The target was a phosphoglycerate mutase family protein from Bacteroidales.

Target sequence: MITLYLARHGQTVENLSRIFQGHLPGTLTEEGKKQAMELGESLRDIALDAVVSSDLQRVVDTVQLAVGSRQLPWQQTTLLREIDWGPWTGLSVGSVDLSNPPAGVETRQMMYDRAGAFLDYLWQHYDGKRVLVVAHGQINRCLEARITGVPLKELRTVPLMKNAELHRYELIRE

Starting binder sequence: MIDLADGERLRVRVEFLRFPGVPGEILLRADIDPADPETKPRFFAAHAELAGDDVNSEENDYEN

The predicted pose of the binder on its target:
């Protein structure tokens, strides 16, 4: 059994401005910092064995505010990065033709495959453990789709996690 | 997702522990069988109702 605590980073300036963040570091707003601290309060009495997170700064900052004082073992991985928006990175969402993504934008299939690779990593290294995973909206959607058996063609049926939302999963192989 | 051995299956329990703007702990619990399509929609529909979201909105595809 894996006990997985899945969270999304706190609100960023780029979230408010509707900017394609992707692999940009991002900047937590004052509300985003508050959300991260409140996430930490929700986790205060929960025993955790490790943290595994995206390496992008907005996630690193969220983890530090939420659980940094607990000095847990902490691994960062590029497998948990947000969708790479390629040439759209840094542009306003409203400024591009969404129906025609350029070469270099990460596909939903690539995201779904990356999510699968990360879950394989969890089973290899964290079976029998309680782990906090902090990442991003689109990658968390793919993680939850794979955990719950939602196929890629139905990915839109999986809700997008809000900033600093927290879900607990108990994953049991029988 | 995971490459399961023959005869091996995954069982999933999921809970909401924190939802932004809602004070206190929210315990919405579901037991999900990834092989059973009927166990998933109730959990995700409950999230959409709490959030006030249209889960079929293309807008969510570009939130990051």
């Amino acid at each position: 059994m894996i006990t997985l605590y899945l969270a999304r980073h706190g609100q960023t300036v780029e979230n408010l401005s509707r900017i394609f963040q992707g692999h940009l570091p991002g900047t937590l707003t004052e509300e985003g910092k508050k959300q991260a601290m409140e996430l930490g309060e929700s986790l205060r009495d929960i025993a955790l064995d490790a943290v595994v997170s995206s390496d992008l700064q907005r996630v690193v900052d969220t983890v530090q505010l939420a659980v940094g004082s607990r000095q847990l073992p902490w691994q960062q991985t590029t497998l948990l990065r947000e969708i790479d928006w390629g040439p759209w990175t840094g542009l306003s969402v409203g400024s591009v033709d969404l129906s025609n993504p350029p070469a270099g934008v990460e596909t939903r299939q690539m995201m779904y495959d990356r999510a699968g690779a990360f879950l394989d990593y969890l089973w290899q290294h964290y079976d029998g453990k309680r782990v906090l995973v902090v990442a991003h909206g689109q990658i968390n959607r793919c993680l939850e789709a794979r955990i719950t058996g939602v196929p890629l063609k139905e990915l839109r049926t999986v809700p997008l996690m809000k900033n600093a939302e927290l879900h607990r999963y108990e994953l049991i192989r029988e | 997702m995971i490459d399961l051995a023959d005869g091996e299956r995954l069982r999933v329990r999921v809970e909401f522990l924190r939802f932004p703007g809602v004070p206190g702990e929210i315990l919405l619990r579901a037991d999900i069988d990834p092989a059973d399509p009927e166990t998933k929609p109730r959990f995700f529909a409950a999230h959409a109702e709490l959030a006030g979201d249209d889960v079929n909105s293309e807008e969510n595809d570009y939130e990051n």

Every structure and every change in binding described here was computed, not measured.

## Variant 1: positions 18 and 32

Changing the binder's arginine 18 to leucine and isoleucine 32 to asparagine was predicted to impair binding. In the starting design, Arg18 on the first strand formed a salt bridge with target Glu38 and backbone hydrogen bonding with Leu166, while Ile32 on the second strand rested against target Thr148. The variant could not be placed reliably on the target, so its contacts were unknown, and neither substitution could be blamed alone. The starting design remained the running best.

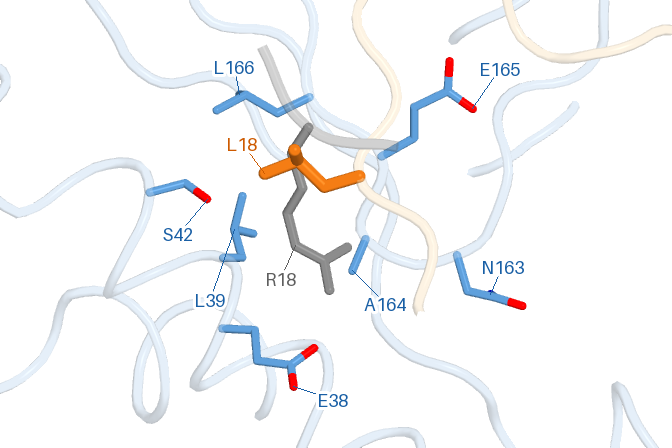
Arginine 18 to leucine, overlaid on the earlier pose, with the old side chain gray, the new one orange and target residues including Glu38 and Leu166 blue. Dashes in these pictures mark polar contacts in a single prediction; a bond that most other predictions lack is treated as absent in the text.

## Variant 2: position 53

Predicted affinity rose with aspartate 53 to isoleucine. This binder loop residue gave up a salt bridge to target Lys162 and now only grazed Pro159, Leu160 and Lys162. The backbone of binder Ala51 gained a hydrogen bond to that lysine, although some contacts elsewhere disappeared. The benefit may have come from local rearrangement more than from isoleucine's own packing. This variant became the running best.

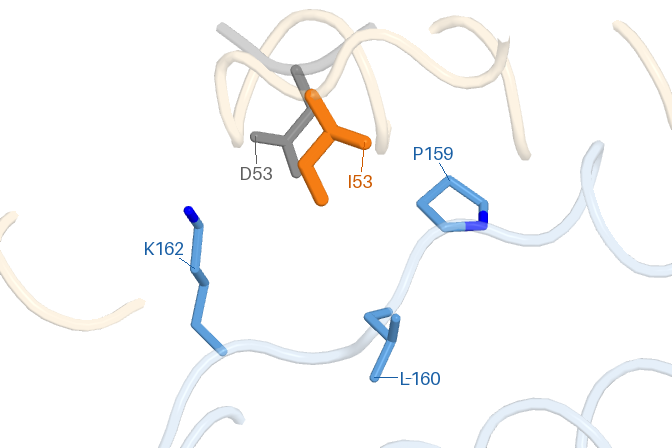
Aspartate 53 to isoleucine, beside target Pro159, Leu160 and Lys162.

## Variant 3: position 41

Proline 41 to arginine, in the binder's first helix, was superior by the score. Neither residue made a lasting contact with the target, but neighboring Lys40 recovered a hydrogen bond to the backbone of target Thr148, lost in the previous step. Proline lacks the amide hydrogen used in helical hydrogen bonding, so replacing it may have helped the helix settle. Arg41 was carried forward with Ile53.

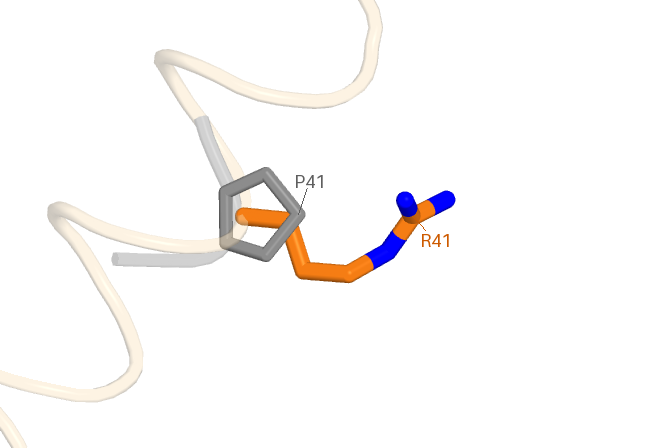
Proline 41 to arginine, with no target residue near enough to show.

## Variant 4: position 19

With phenylalanine 19 to asparagine, predicted binding was weaker. The ring, in the loop after the binder's first strand, had lain against target Glu165, whereas asparagine found no consistent partner. Glutamate has a short hydrocarbon stretch that can support nonpolar packing, and a small polar residue probably made poorer use of it. Phe19 stayed.

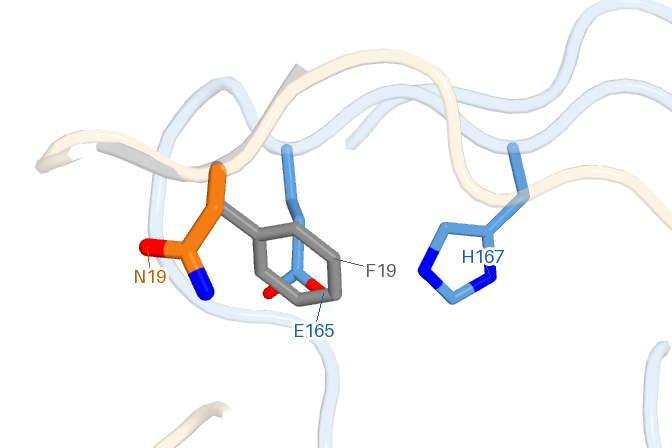
Phenylalanine 19 to asparagine, near target Glu165 and His167.

## Variant 5: position 59

Glutamate 59 to asparagine left predicted affinity about the same. From the binder's second helix, glutamate had formed a salt bridge with the target's Arg18, which the shorter, neutral asparagine only brushed. The ion pair apparently added little, as often happens when water competes for the charges. The substitution was not kept.

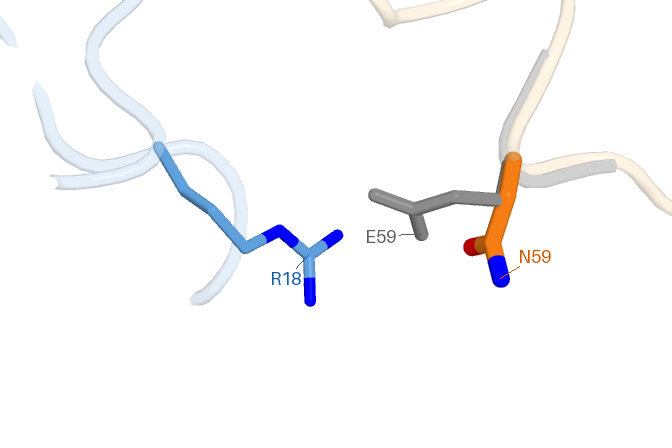
Glutamate 59 to asparagine, beside the target's Arg18.

## Variant 6: positions 11 and 44

Combining arginine 11 to isoleucine with phenylalanine 44 to tryptophan gave a variant inferior by the score. On the binder's first strand, Ile11 preserved backbone pairing with target Ile172 but lost the salt bridge to Glu174. In the first helix, Trp44 still lay against target Thr148, Val158 and Pro159, traded Val150 for Glu144, and hydrogen-bonded to Thr148. The bulkier ring may have fitted less comfortably despite that bond, but the two effects could not be separated. Both substitutions were dropped.

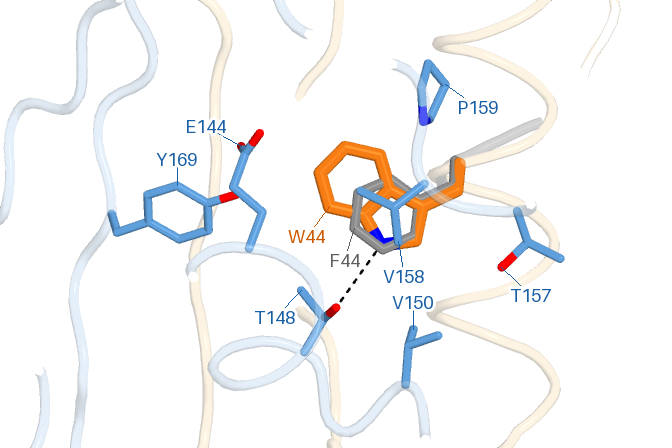
Phenylalanine 44 to tryptophan, among target residues including Glu144, Thr148, Val150, Val158 and Pro159.

## Variant 7: position 61

Predicted binding hardly moved with aspartate 61 to histidine. In the binder's second helix, aspartate had formed salt bridges with target Arg141 and Arg156. Histidine instead hydrogen-bonded to Arg156 and leaned on Arg108, while the backbone of binder Asn60 picked up target Arg141. These contacts plausibly offset the lost charge pairing. The running best was unchanged.

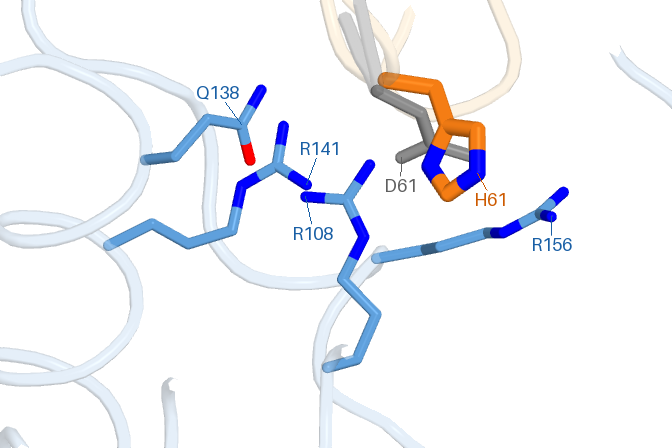
Aspartate 61 to histidine, with target Arg108, Gln138, Arg141 and Arg156.

## Variant 8: position 19

Predicted affinity fell with phenylalanine 19 to arginine. A positive side chain might have seemed a natural partner for target Glu165, yet arginine lost the ring's packing there and formed no stable contact of its own. Together with the asparagine result, this suggested that the binder loop needed nonpolar surface more than a complementary charge. The variant was set aside.

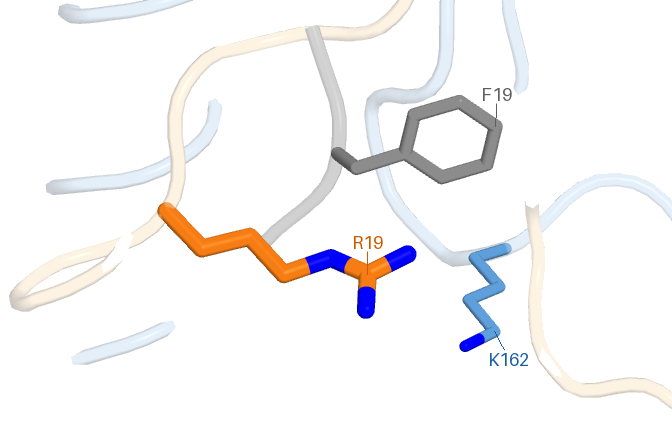
Phenylalanine 19 to arginine near target Lys162, with the earlier binder overlaid on the new pose.

## Variant 9: position 18

Arginine 18 to glycine was roughly level with the running best by the score. The binder's arginine had touched target Glu38, Leu39, Ser42 and Leu166 and hydrogen-bonded to the backbone at Ala164 and Leu166; glycine merely skimmed Glu165 and Leu166. New contacts, including binder Phe16 with target Glu165 and binder Gly24 with target Ser42, may have compensated. The well-connected arginine thus appeared dispensable, although it stayed in the running best.

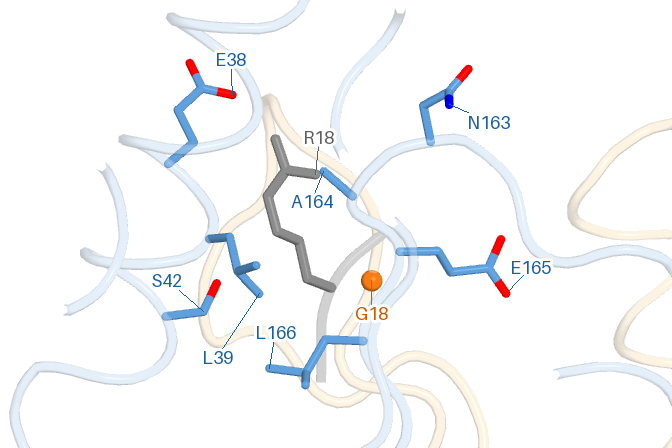
Arginine 18 to glycine, with target residues including Glu38, Ser42, Glu165 and Leu166.

## Variant 10: positions 18 and 44

Arginine 18 to proline, together with phenylalanine 44 to methionine, was predicted to impair binding severely. Binder Pro18 held no persistent contact, and Met44 kept target Val150 and Val158 and reached Thr157 but lost Thr148 and Pro159. Since glycine had been tolerated at position 18, the missing arginine was an unlikely explanation by itself. Proline may have distorted the strand, and flexible methionine may have replaced the ring poorly, but their shares were unresolved. Neither was retained.

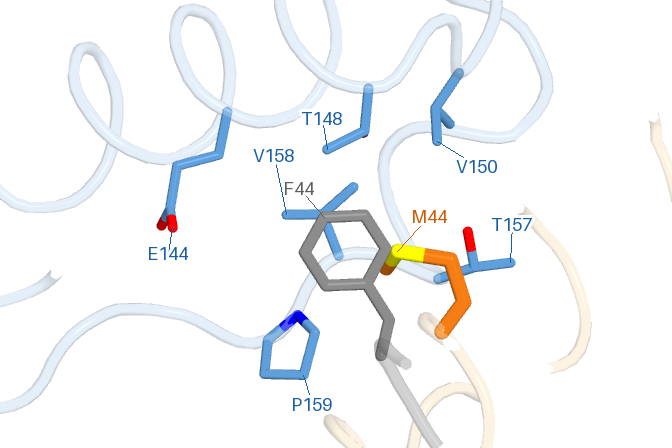
Phenylalanine 44 to methionine, near target residues including Thr148, Val150, Thr157, Val158 and Pro159.

## Variant 11: position 60

Changing asparagine 60 to leucine made no appreciable difference to predicted affinity. Both residues, in the binder's second helix, hydrogen-bonded to target Gln138 through their backbone, which probably explained the indifference to side-chain chemistry. Asn60 remained.

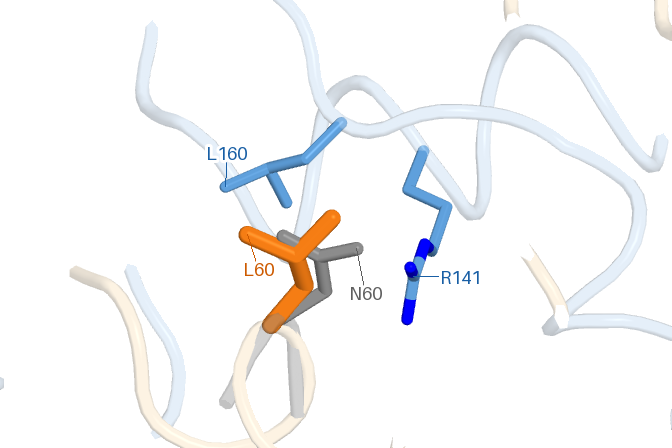
Asparagine 60 to leucine, near target Arg141 and Leu160.

## Variant 12: positions 9 and 11

With arginine 9 to lysine and arginine 11 to glutamine, predicted binding was essentially unchanged. These positions on the binder's first strand kept their backbone hydrogen bonds to target Glu174 and Ile172, respectively. Gln11 lost the packing and salt bridge with Glu174, suggesting that strand pairing mattered more here than that charge interaction. Neither substitution was carried forward.

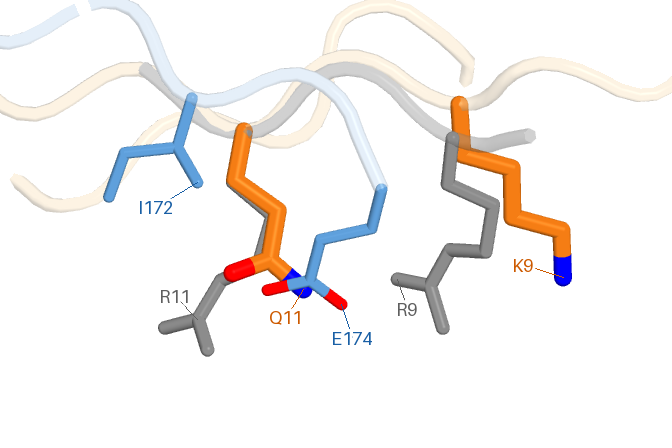
Arginine 9 to lysine and arginine 11 to glutamine, alongside target Ile172 and Glu174.

## Variant 13: position 63

Glutamate 63 to aspartate was neither superior nor inferior by the score. In the binder's tail, the shorter acid maintained the salt bridge to target Arg8, the contact with Leu160 and the backbone hydrogen bond to Gln138, and added a hydrogen bond to Asn15. Either acid seemed able to serve, and the running best kept glutamate.

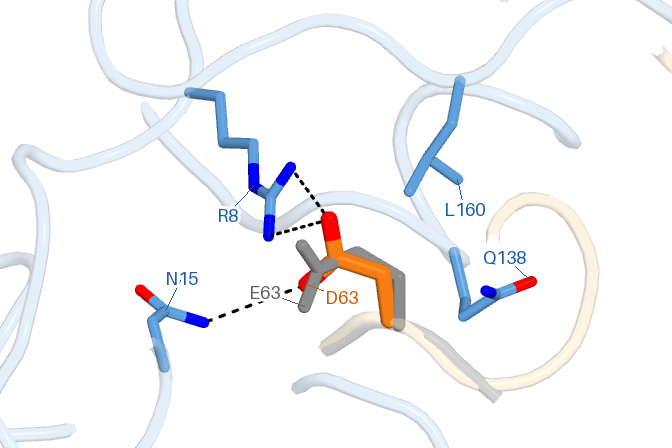
Glutamate 63 to aspartate, with target Arg8, Asn15, Gln138 and Leu160.

## Variant 14: position 14

Predicted affinity fell sharply with valine 14 to tyrosine. Valine, midway along the binder's first strand, had sat against target Tyr169. Tyrosine kept that contact and added packing and a hydrogen bond with His167, so the contacts alone did not explain the fall. Possibly the large ring crowded a site suited to compact, strand-favoring valine. Val14 was retained.

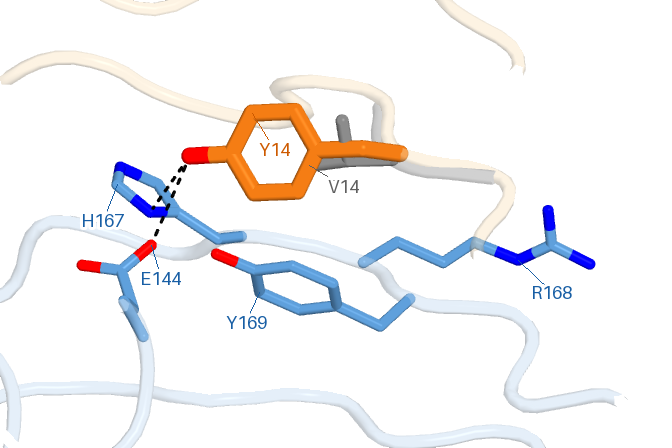
Valine 14 to tyrosine, beside target Glu144, His167, Arg168 and Tyr169.

## Variant 15: positions 16 and 19

With phenylalanine 16 to isoleucine and phenylalanine 19 to isoleucine, predicted binding was much stronger. The partners stayed the same: target His167 for the binder's strand residue 16, and Glu165 for its loop residue 19. Binder Pro20 gained contact with target Ala164, and binder Ala48 with target Pro159, while binder Arg18 lost some packing.

Smaller, branched side chains may have let this region sit more snugly while preserving the nonpolar character that asparagine and arginine had lacked at position 19. Neither substitution was tested alone, so the credit belonged to the pair. Both entered the running best.

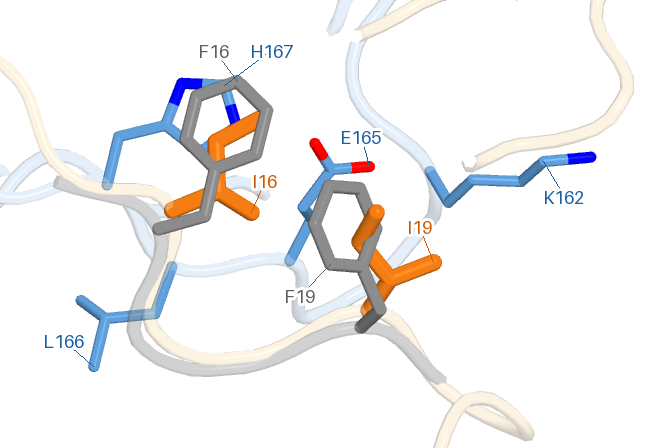
Phenylalanines 16 and 19 to isoleucine, with target Lys162, Glu165, Leu166 and His167.

## Variant 16: positions 32 and 53

Isoleucine 32 to leucine plus isoleucine 53 to aspartate proved inferior by the score. Binder Leu32 still met target Thr148, while Asp53 exchanged packing against target Pro159 for the original salt bridge to Lys162. Binder Lys40 and Ala48 also lost packing contacts. The result agreed with the earlier preference for isoleucine at position 53, though leucine could have contributed. The running best kept both isoleucines.

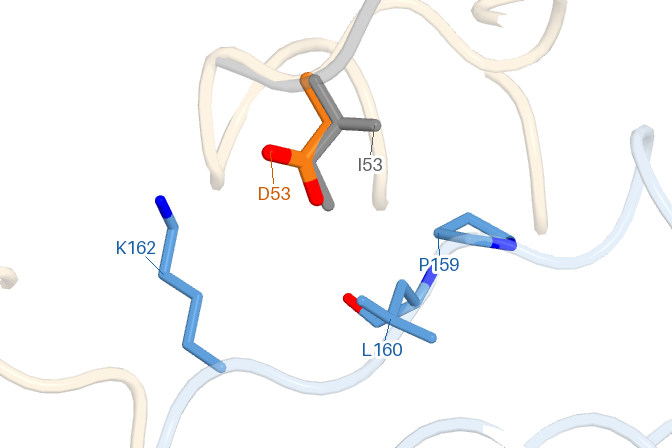
Isoleucine 53 to aspartate, beside target Pro159, Leu160 and Lys162.

## Variant 17: position 12

Predicted affinity held about steady with valine 12 to histidine. On the binder's first strand, histidine retained contact with target Ile147 and Leu171, lost Tyr169, and both touched Ile172 and hydrogen-bonded to its backbone. Nearby, binder Arg9 lost its backbone pairing with target Glu174. Gains and losses may have canceled, and valine stayed.

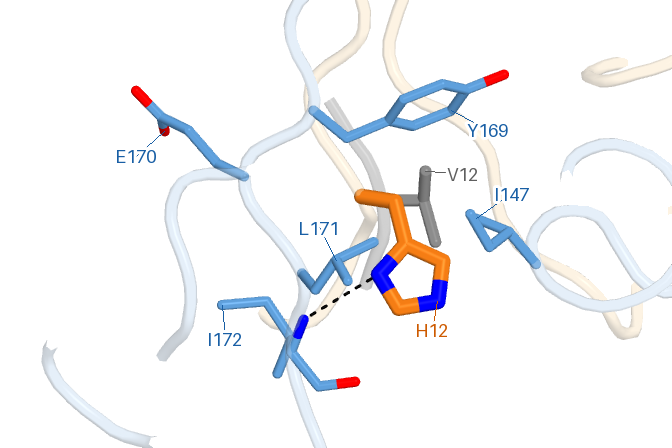
Valine 12 to histidine, among target residues including Ile147, Tyr169, Leu171 and Ile172.

## Variant 18: positions 7 and 10

Glycine 7 to aspartate with leucine 10 to isoleucine left predicted binding much as it was. Binder loop residue 7 lost a glancing contact with target Glu174, and strand residue 10 kept target Trp123 but no longer reached Leu171. These losses near the start of the strand appeared tolerable. Neither substitution was adopted.

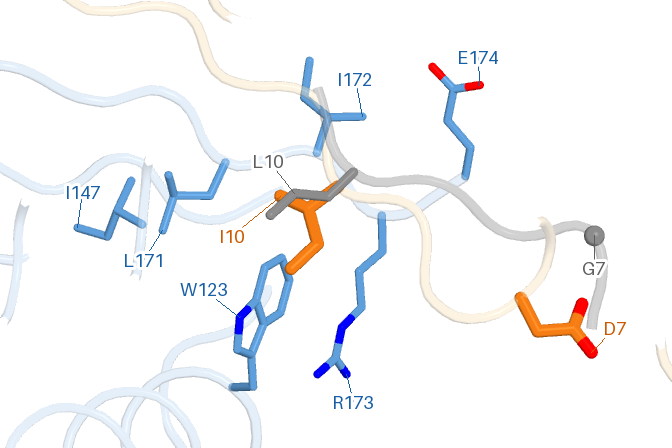
Glycine 7 to aspartate and leucine 10 to isoleucine, near target residues including Trp123, Leu171 and Glu174.

## The overall best design

Variant 15 was the best overall, with far stronger predicted binding than the starting design and a confidently modelled interface. It carried phenylalanine 16 to isoleucine, phenylalanine 19 to isoleucine, proline 41 to arginine and aspartate 53 to isoleucine.

Final binder sequence: MIDLADGERLRVRVEILRIPGVPGEILLRADIDPADPETKRRFFAAHAELAGIDVNSEENDYEN

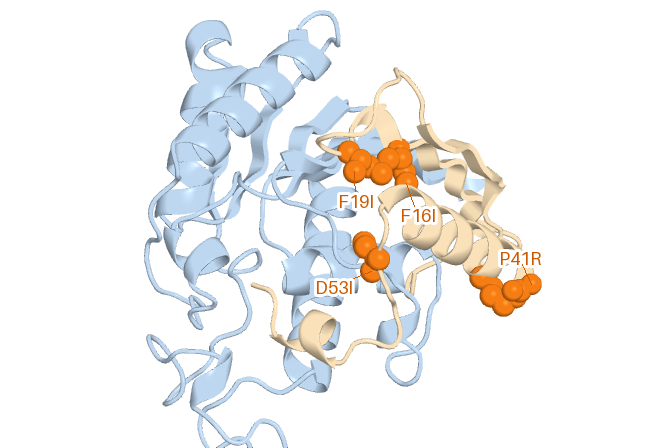
The final complex, with the target pale blue, the binder pale orange and side chains that differ from the start as orange spheres.

## What the predictions favored

The predictions favored a binder strand, residues 9 to 18, paired through its backbone with the target from Leu166 to Glu174. Compact nonpolar side chains suited this region: valine at 14 against target Tyr169, and isoleucines at 16 and 19, taken together, against His167 and Glu165.

Binder Ile32, Lys40 and Phe44 covered the surface around target Thr148, with Phe44 extending to Pro159, although none was varied alone. Isoleucine was preferred to aspartate at binder position 53, and arginine to proline at helical position 41. At the binder's C-terminal end, either acid at 63 paired with target Arg8, while aromatic Tyr62 and polar Asn64, both untested, lay against target Phe20 and Trp85.

The predictions argued against tyrosine at binder position 14 and polar or charged residues at 19. Less certainly, because the substitutions came in pairs, they disfavored proline at 18, a polar residue at 32 and replacements for Phe44. Salt bridges from positions 11, 18, 59 and 61 could each be lost with little predicted cost, suggesting that this target rewarded an intact paired strand and well-fitted nonpolar side chains more than any one of those charge pairs.